The target was the bacterial enamine deaminase RidA. The site comprised its N-terminal tail and first strand, part of a neighbouring strand, the end of a helix and the C-terminus. All structures and outcomes described here were computed predictions, plausible but unverified by experiment.

Target sequence: MELQERQIVSSGSPYEPVIGFARAVRLGNMIAVSGTAPLGPDGKTVAPGDAAAQTRRCLEIMQAALNQLGADLSTVIRTRIFLVHAEDWEQVGRVHGEFFGAVRPASTMVQVARLLDPQWLVEIEADALLPTGAP

Starting sequence of the 64-residue minibinder: EEKFKVLMFEIQGDTLKVYVRDPSGEEHVVTLKIPGLSDPNPPRYRIEEVERRGDNIVVKLRRR

The predicted pose of the binder on its target:
């Protein structure tokens, strides 16, 4: 397998080349989506204080990145959800269910001590696997 | 004759960056603007050709 099959999606953040990460990476039929924070097009946090709205934004960003790599939400096999407040689990979980109710990926939801921005109530990462033979 | 090697594609909005290594081992980035890359069902491409033309590196794409 040649390296020319490696594809990344960049968010445009100047930190991606400095720290060495991408929004998402595809190699062959595997896709990894980086921890995704609830950022608007202006780079500012959407909906401070609203974990459900922030979750929706994270999942929309992830869906767009998957689409740019020739995949979609139906290819997601794993999500990991990092919460600042464990009590947000139900409202976050219900939004996750809106996107993944038919897909039903393996999922982890845990509370962390904090996320990198104090306005982020949630951060989400995912793994996807395209069917064998997908272009 | 020796060929360029494509190392990676980077997608950012409608911009496609193609990372290549020339026959001498030097790495280059070719930046292309491709309308529709940021769309929900974006066009997909494969590399048809990478070559040096004068002082420039030219990447030709074929739509899949």

Initially, the binder's first strand (M8–Q12) ran alongside target R6–S10, and binder P40 and P42 met target N67. Each design was made from, and compared with, the best sequence up to that point, termed the parent sequence.

## Design 1

E10→T was combined with R44→P. Binder E10 had rested against target I8 and S10 and hydrogen-bonded to S10, while loop residue R44 lay near the like charge of target R26. Relative to the parent sequence, the design was predicted to bind far worse. No reliable binding mode emerged. Threonine may have been too short to replace glutamate, or proline may have distorted the loop.

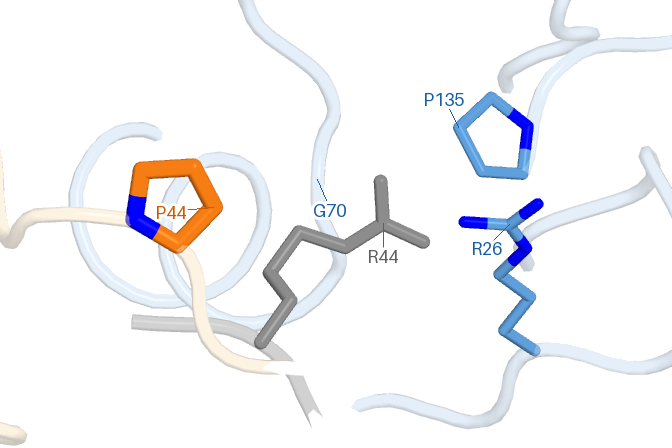
R44→P near target R26, G70 and P135, with the old side chain in gray, the new in orange and target residues in blue. Here and below, any dashes link polar atoms that lie close in one sampled model; the description keeps to bonds found in a majority of the models.

## Design 2

F9→V altered a first-strand residue that formed backbone hydrogen bonds with target R6 and I8 and leaned on Q7. The modelled interaction was strengthened, and this became the parent sequence. Valine kept the backbone pairing without the Q7 contact, while binder R44 reached target G70 and binder R64 reached target P135. A compact, β-branched residue favors strand geometry and may have let the binder settle closer.

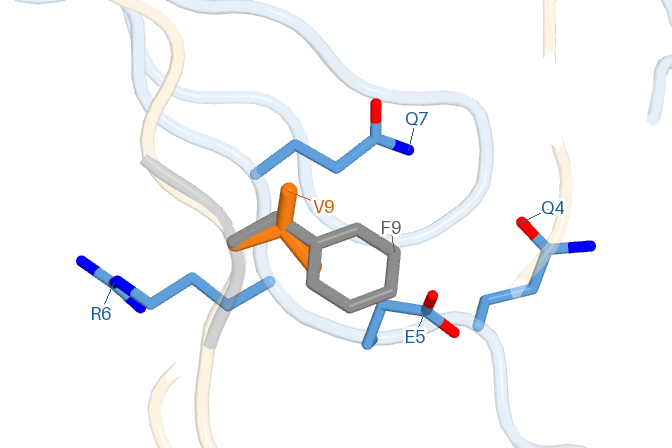
F9→V beside target Q4, E5, R6 and Q7.

## Design 3

E10→K, L37→E and P42→G were introduced together. E10 had engaged target I8 and S10, L37 had grazed target Q68, and P42 had lain against target N67. Predicted affinity decreased sharply, and the binder could not be placed with confidence. Charge reversal at position 10, a new charge at 37 or greater loop flexibility at 42 could each have contributed.

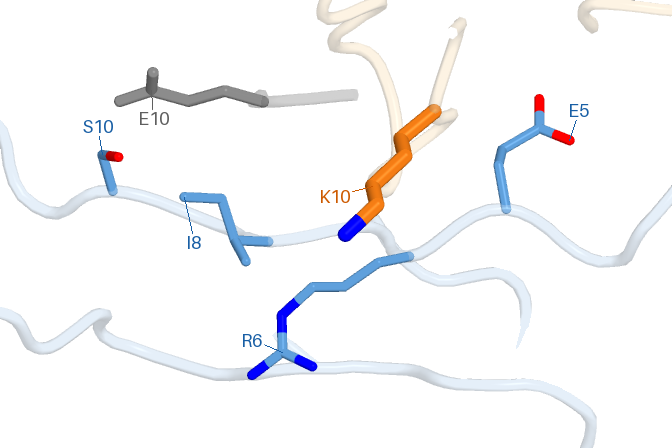
E10→K, overlaid on the earlier design's pose, near target E5, R6, I8 and S10.

## Design 4

This design carried E10→H, Q12→K and R64→K. Besides the E10 contacts, these involved Q12, which touched target S10 and G12, and R64, which rested on target P135 and hydrogen-bonded to its backbone. The computed verdict was greatly reduced binding, again without a dependable pose. Every design lacking a pose so far had replaced E10, although always alongside other substitutions.

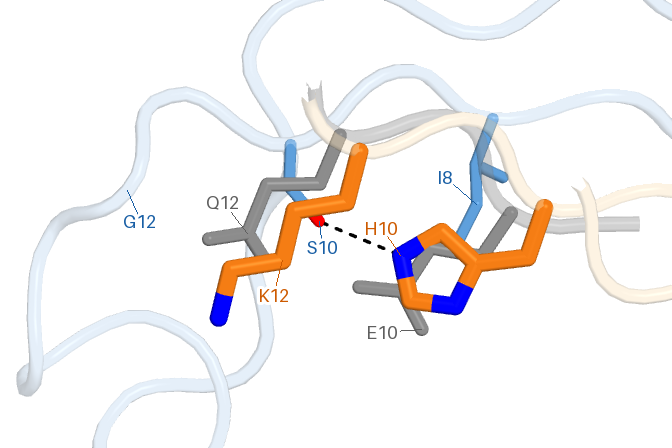
E10→H and Q12→K near target I8, S10 and G12.

## Design 5

I11→V shortened a residue that paired through its backbone with target I8 and S10 and contacted Q68. The predicted interface was worse than that of the parent sequence, which was retained. Valine preserved these interactions and also touched target M1, so the contacts did not explain the decline.

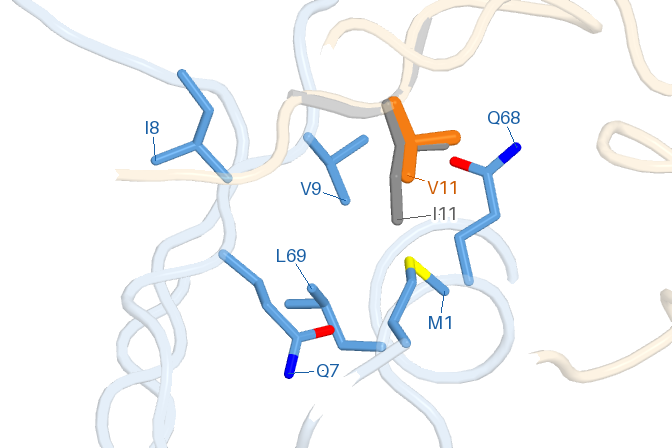
I11→V among target M1, Q7, I8, V9, Q68 and L69.

## Design 6

E1→R was paired with R44→Y. E1 had no persistent target contact, whereas R44 touched target G70 and sat near R26. Modelled binding was far better, and both substitutions were carried forward.

Y44 hydrogen-bonded to target Q7 and R26 and nestled against them and against L69, G70 and P135. Binder I11 gained contact with target V9, and the backbones of binder L37 and Y45 bonded to target Q68 and Q7, respectively. Although the substitutions were not separated, R1 remained off the interface. Tyrosine was thus the likelier cause, removing a charge repulsion while supplying a ring for packing and a hydroxyl for hydrogen bonding.

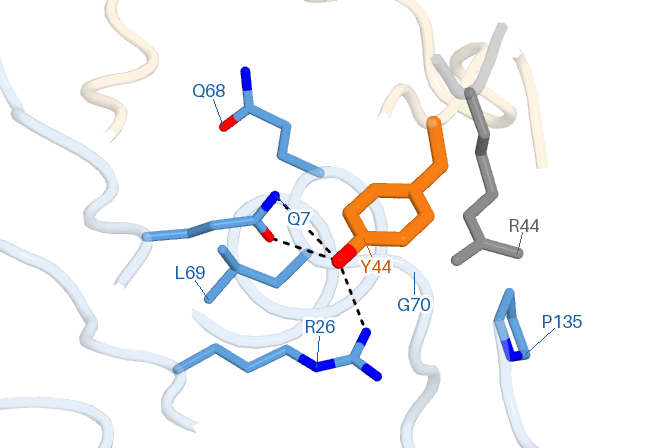
R44→Y among target Q7, R26, Q68, L69, G70 and P135.

## Design 7

E27→K and K33→P changed two residues of the binder's third strand, neither in lasting contact with the target. Relative to the parent sequence, predicted binding was about the same, and neither was adopted. The new residues also stayed clear of the target, which probably explained the tolerance.

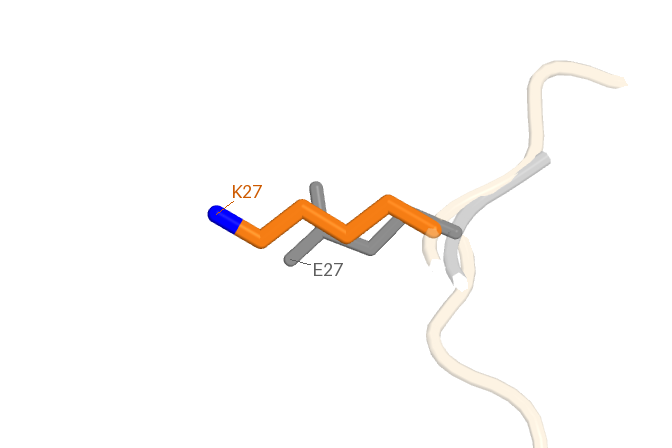
E27→K, with no target residue close enough to be drawn.

## Design 8

V9→Y, I11→L and G13→M were made together. Binder V9 and I11 supplied the strand pairing, with V9 also touching target E5 and Q7, and I11 touching target V9 and Q68. G13 only skimmed Q68. The predicted interaction was greatly weakened. Local contacts persisted and Y9 added a hydrogen bond to Q7, but binder Y45 lost its bond to Q7 and binder I47 disengaged from target E5. Added bulk along the first strand may have displaced the fourth, which held those residues.

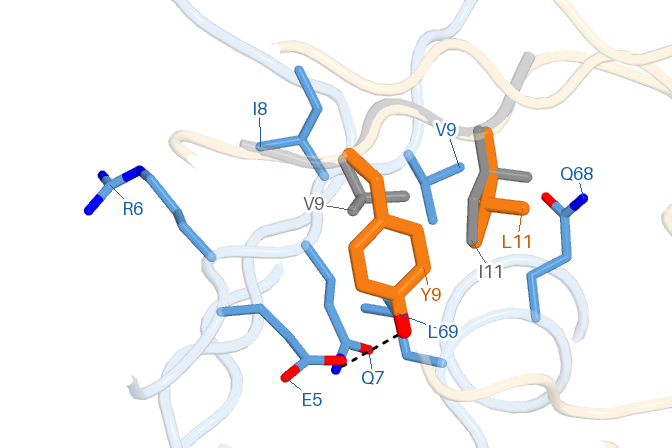
V9→Y and I11→L beside target E5–V9, Q68 and L69.

## Design 9

L37→F, S38→T and Y44→W altered one loop. L37 had bonded to target Q68 through its backbone, S38 had brushed Q68, and Y44 had bridged target Q7, R26 and the helix end. Computed affinity fell steeply. F37 kept its bond and T38 made no stable contact. W44 still touched target L69, G70 and P135 and bonded to the L69 backbone, but no longer engaged Q7 or R26. Binder Y45 and I47 also lost backbone bonds, suggesting that a larger ring could not stand in for tyrosine's hydroxyl.

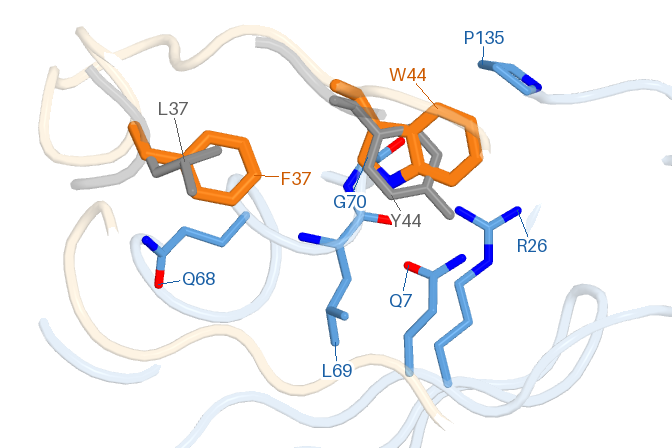
Y44→W and L37→F near target Q7, R26, Q68, L69, G70 and P135.

## Design 10

The substitutions were E10→Q, L37→I and I47→V. E10 had engaged target I8 and S10, L37 had bonded to Q68, and I47 had lain against E5 and bonded to it through the backbone. The predicted verdict was much poorer binding. Q10 kept the S10 hydrogen bond but stopped packing against that residue, while I37 and V47 lost their bonds and scarcely reached the target. Several small losses apparently added up, despite the conservative chemistry.

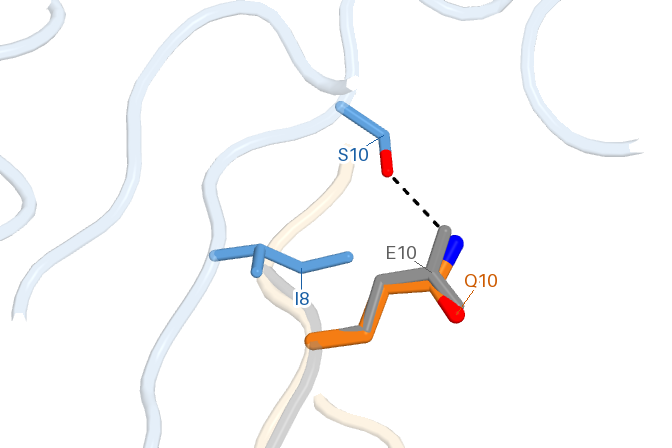
E10→Q beside target I8 and S10.

## Design 11

I11→V was tested again, now in the Y44 background, where I11 touched target V9 as well as Q68. The modelled interface was far worse than that of the parent sequence. Valine kept the strand pairing and Q68 but missed target V9, and binder Y45 and I47 lost their hold on target Q7 and E5. Together with design 5, this suggested that isoleucine's extra carbon helped seat the binder.

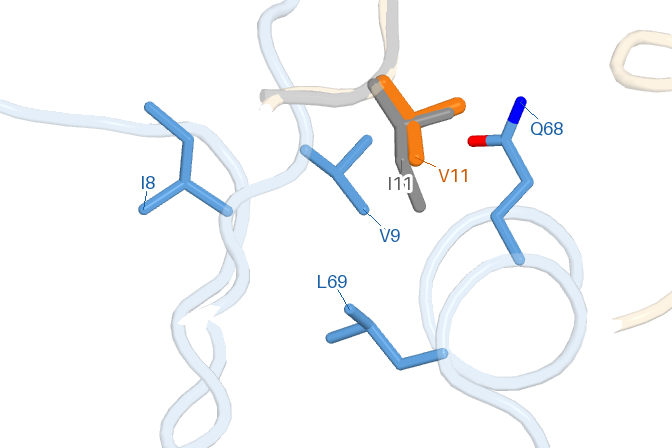
I11→V near target I8, V9, Q68 and L69.

## Design 12

F4→L, M8→L and D22→S were combined. Only M8 had steady contacts, with target R6 and I8. Predicted binding was better, and all three entered the parent sequence. L8 touched the same residues, L4 and S22 stayed off the interface, and binder I11 lost contact with target V9. The contacts did not account for the gain, and no single substitution could be credited.

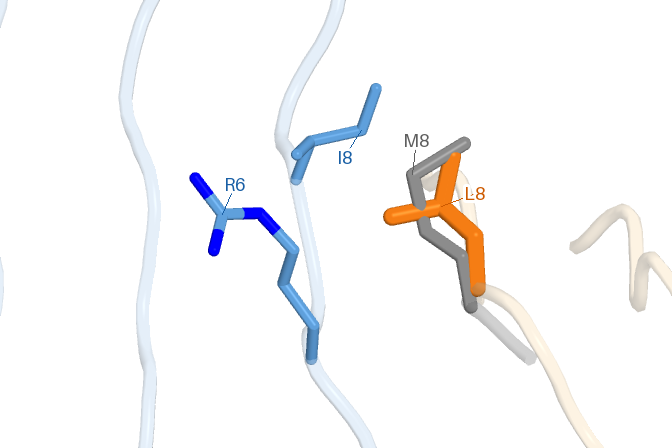
M8→L against target R6 and I8.

## Design 13

Y44→S was paired with R64→Q. Y44 had occupied the space between target Q7, R26, L69, G70 and P135, while R64 now touched P135 and formed a salt bridge with target E2. Relative to the parent sequence, the design was expected to bind far worse. S44 merely grazed G70, and Q64 kept only P135. Binder Y45 and R46 lost their bonds to target Q7 and Q4. A hydroxyl without the ring apparently lacked reach, though the missing salt bridge may also have mattered.

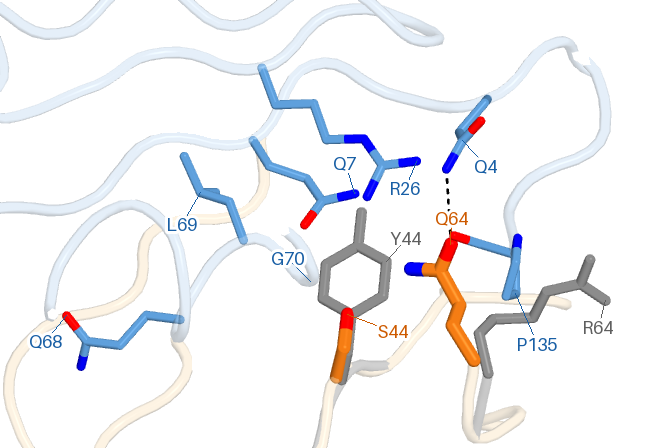
Y44→S and R64→Q near target Q4, Q7, R26, Q68, L69, G70 and P135.

## Design 14

E10→L alone replaced the glutamate that contacted target I8 and hydrogen-bonded to S10. The computed interaction was severely weakened. Leucine lay against both residues but could not form the bond, and binder V6, Q12 and Y45 lost contacts with target E5, G12 and Q7, respectively. Nonpolar contact alone therefore seemed insufficient. Since the glutamine design had also declined, glutamate's exact fit or charge may have counted too.

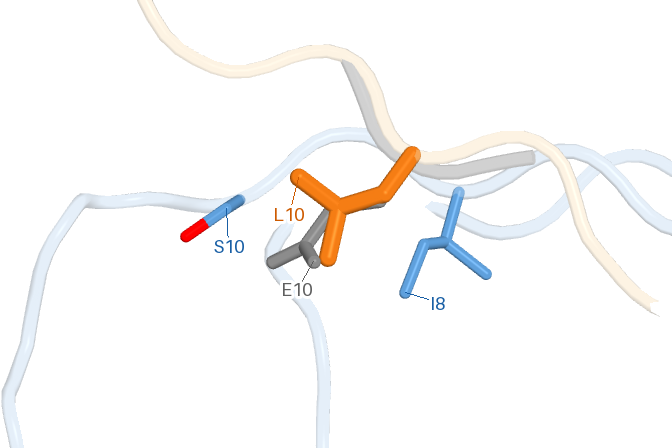
E10→L beside target I8 and S10.

## Design 15

V6→L and R46→N changed residues facing the target's N-terminal tail. V6 had touched L3 and E5. R46 had contacted E2 and bonded to Q4 and the L3 backbone, despite lying near target R26. Predicted affinity decreased. L6 only brushed Q4, and N46 touched Q4 without hydrogen bonding. A looser grip on the tail probably outweighed any relief of charge repulsion.

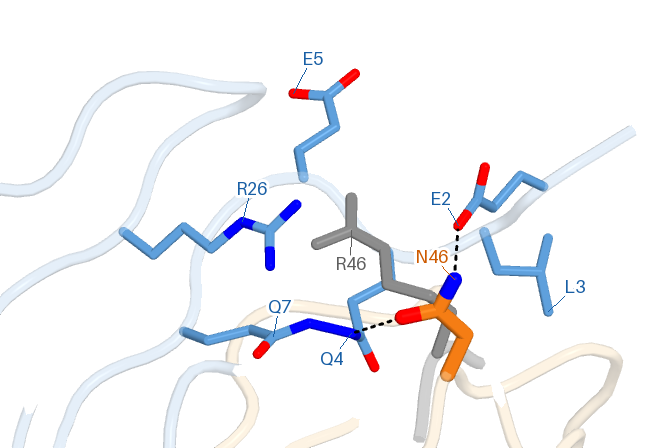
R46→N near target E2–E5, Q7 and R26.

## Design 16

Y44→Q, I47→V and K60→R were introduced together. Y44 had bonded to target Q7 and R26, I47 had held L3 and E5 by packing and backbone bonds, and K60 had no steady contact. The modelled verdict was strongly reduced binding. Q44 bonded instead to the backbone of target N67 and G70, without tyrosine's packing. V47 hardly reached E5, R60 stayed off the interface, and binder Y45 and R46 lost hydrogen bonds. Losses at both 44 and 47 plausibly contributed.

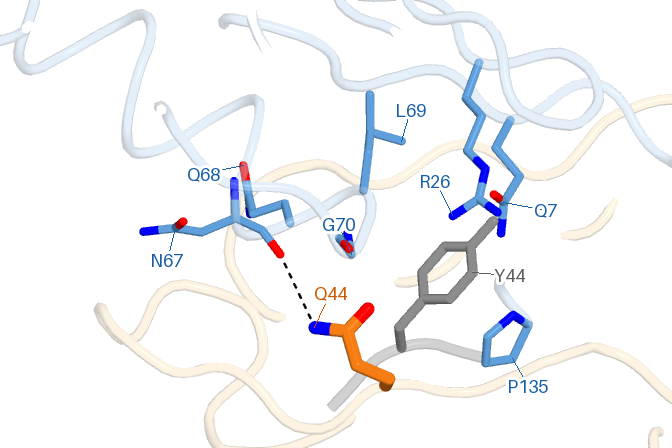
Y44→Q near target Q7, R26, N67–G70 and P135.

## Final sequence and interface preferences

Design 12 was the best overall, with a confidently modelled interface and far better predicted binding than the starting sequence. It carried E1→R, F4→L, M8→L, F9→V, D22→S and R44→Y.

Final sequence: REKLKVLLVEIQGDTLKVYVRSPSGEEHVVTLKIPGLSDPNPPYYRIEEVERRGDNIVVKLRRR

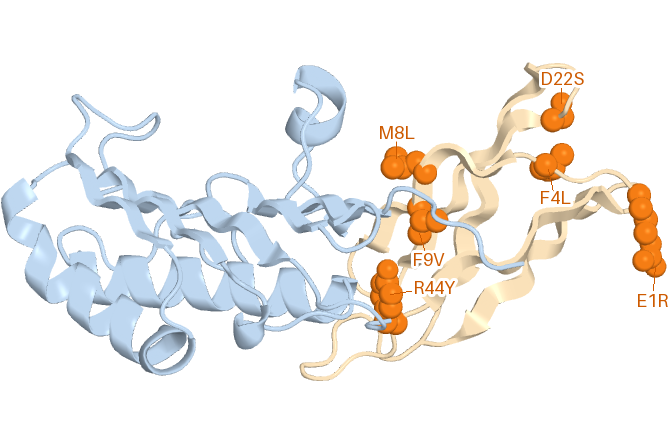
The final complex, with the target in pale blue, the binder in pale orange and side chains differing from the start as orange spheres.

The predictions favored a binder strand paired with target R6–S10, carrying a nonpolar residue at position 8, compact valine at 9, glutamate at 10 to bond with S10, and isoleucine at 11 against Q68. At 44 they favored tyrosine, which combined hydrogen bonds to target Q7 and R26 with packing around L69, G70 and P135. Binder V6, R46, I47 and R64 held the target's N-terminal tail through nonpolar contact, hydrogen bonds and a salt bridge to E2, while binder L37, P40 and P42 met the helix end.

The clearest changes to avoid were leucine at 10 and valine at 11, each tested alone. Designs that replaced Y44, restored an aromatic residue at 9 or shortened R46 or I47 also had lower predicted binding, although each carried other substitutions.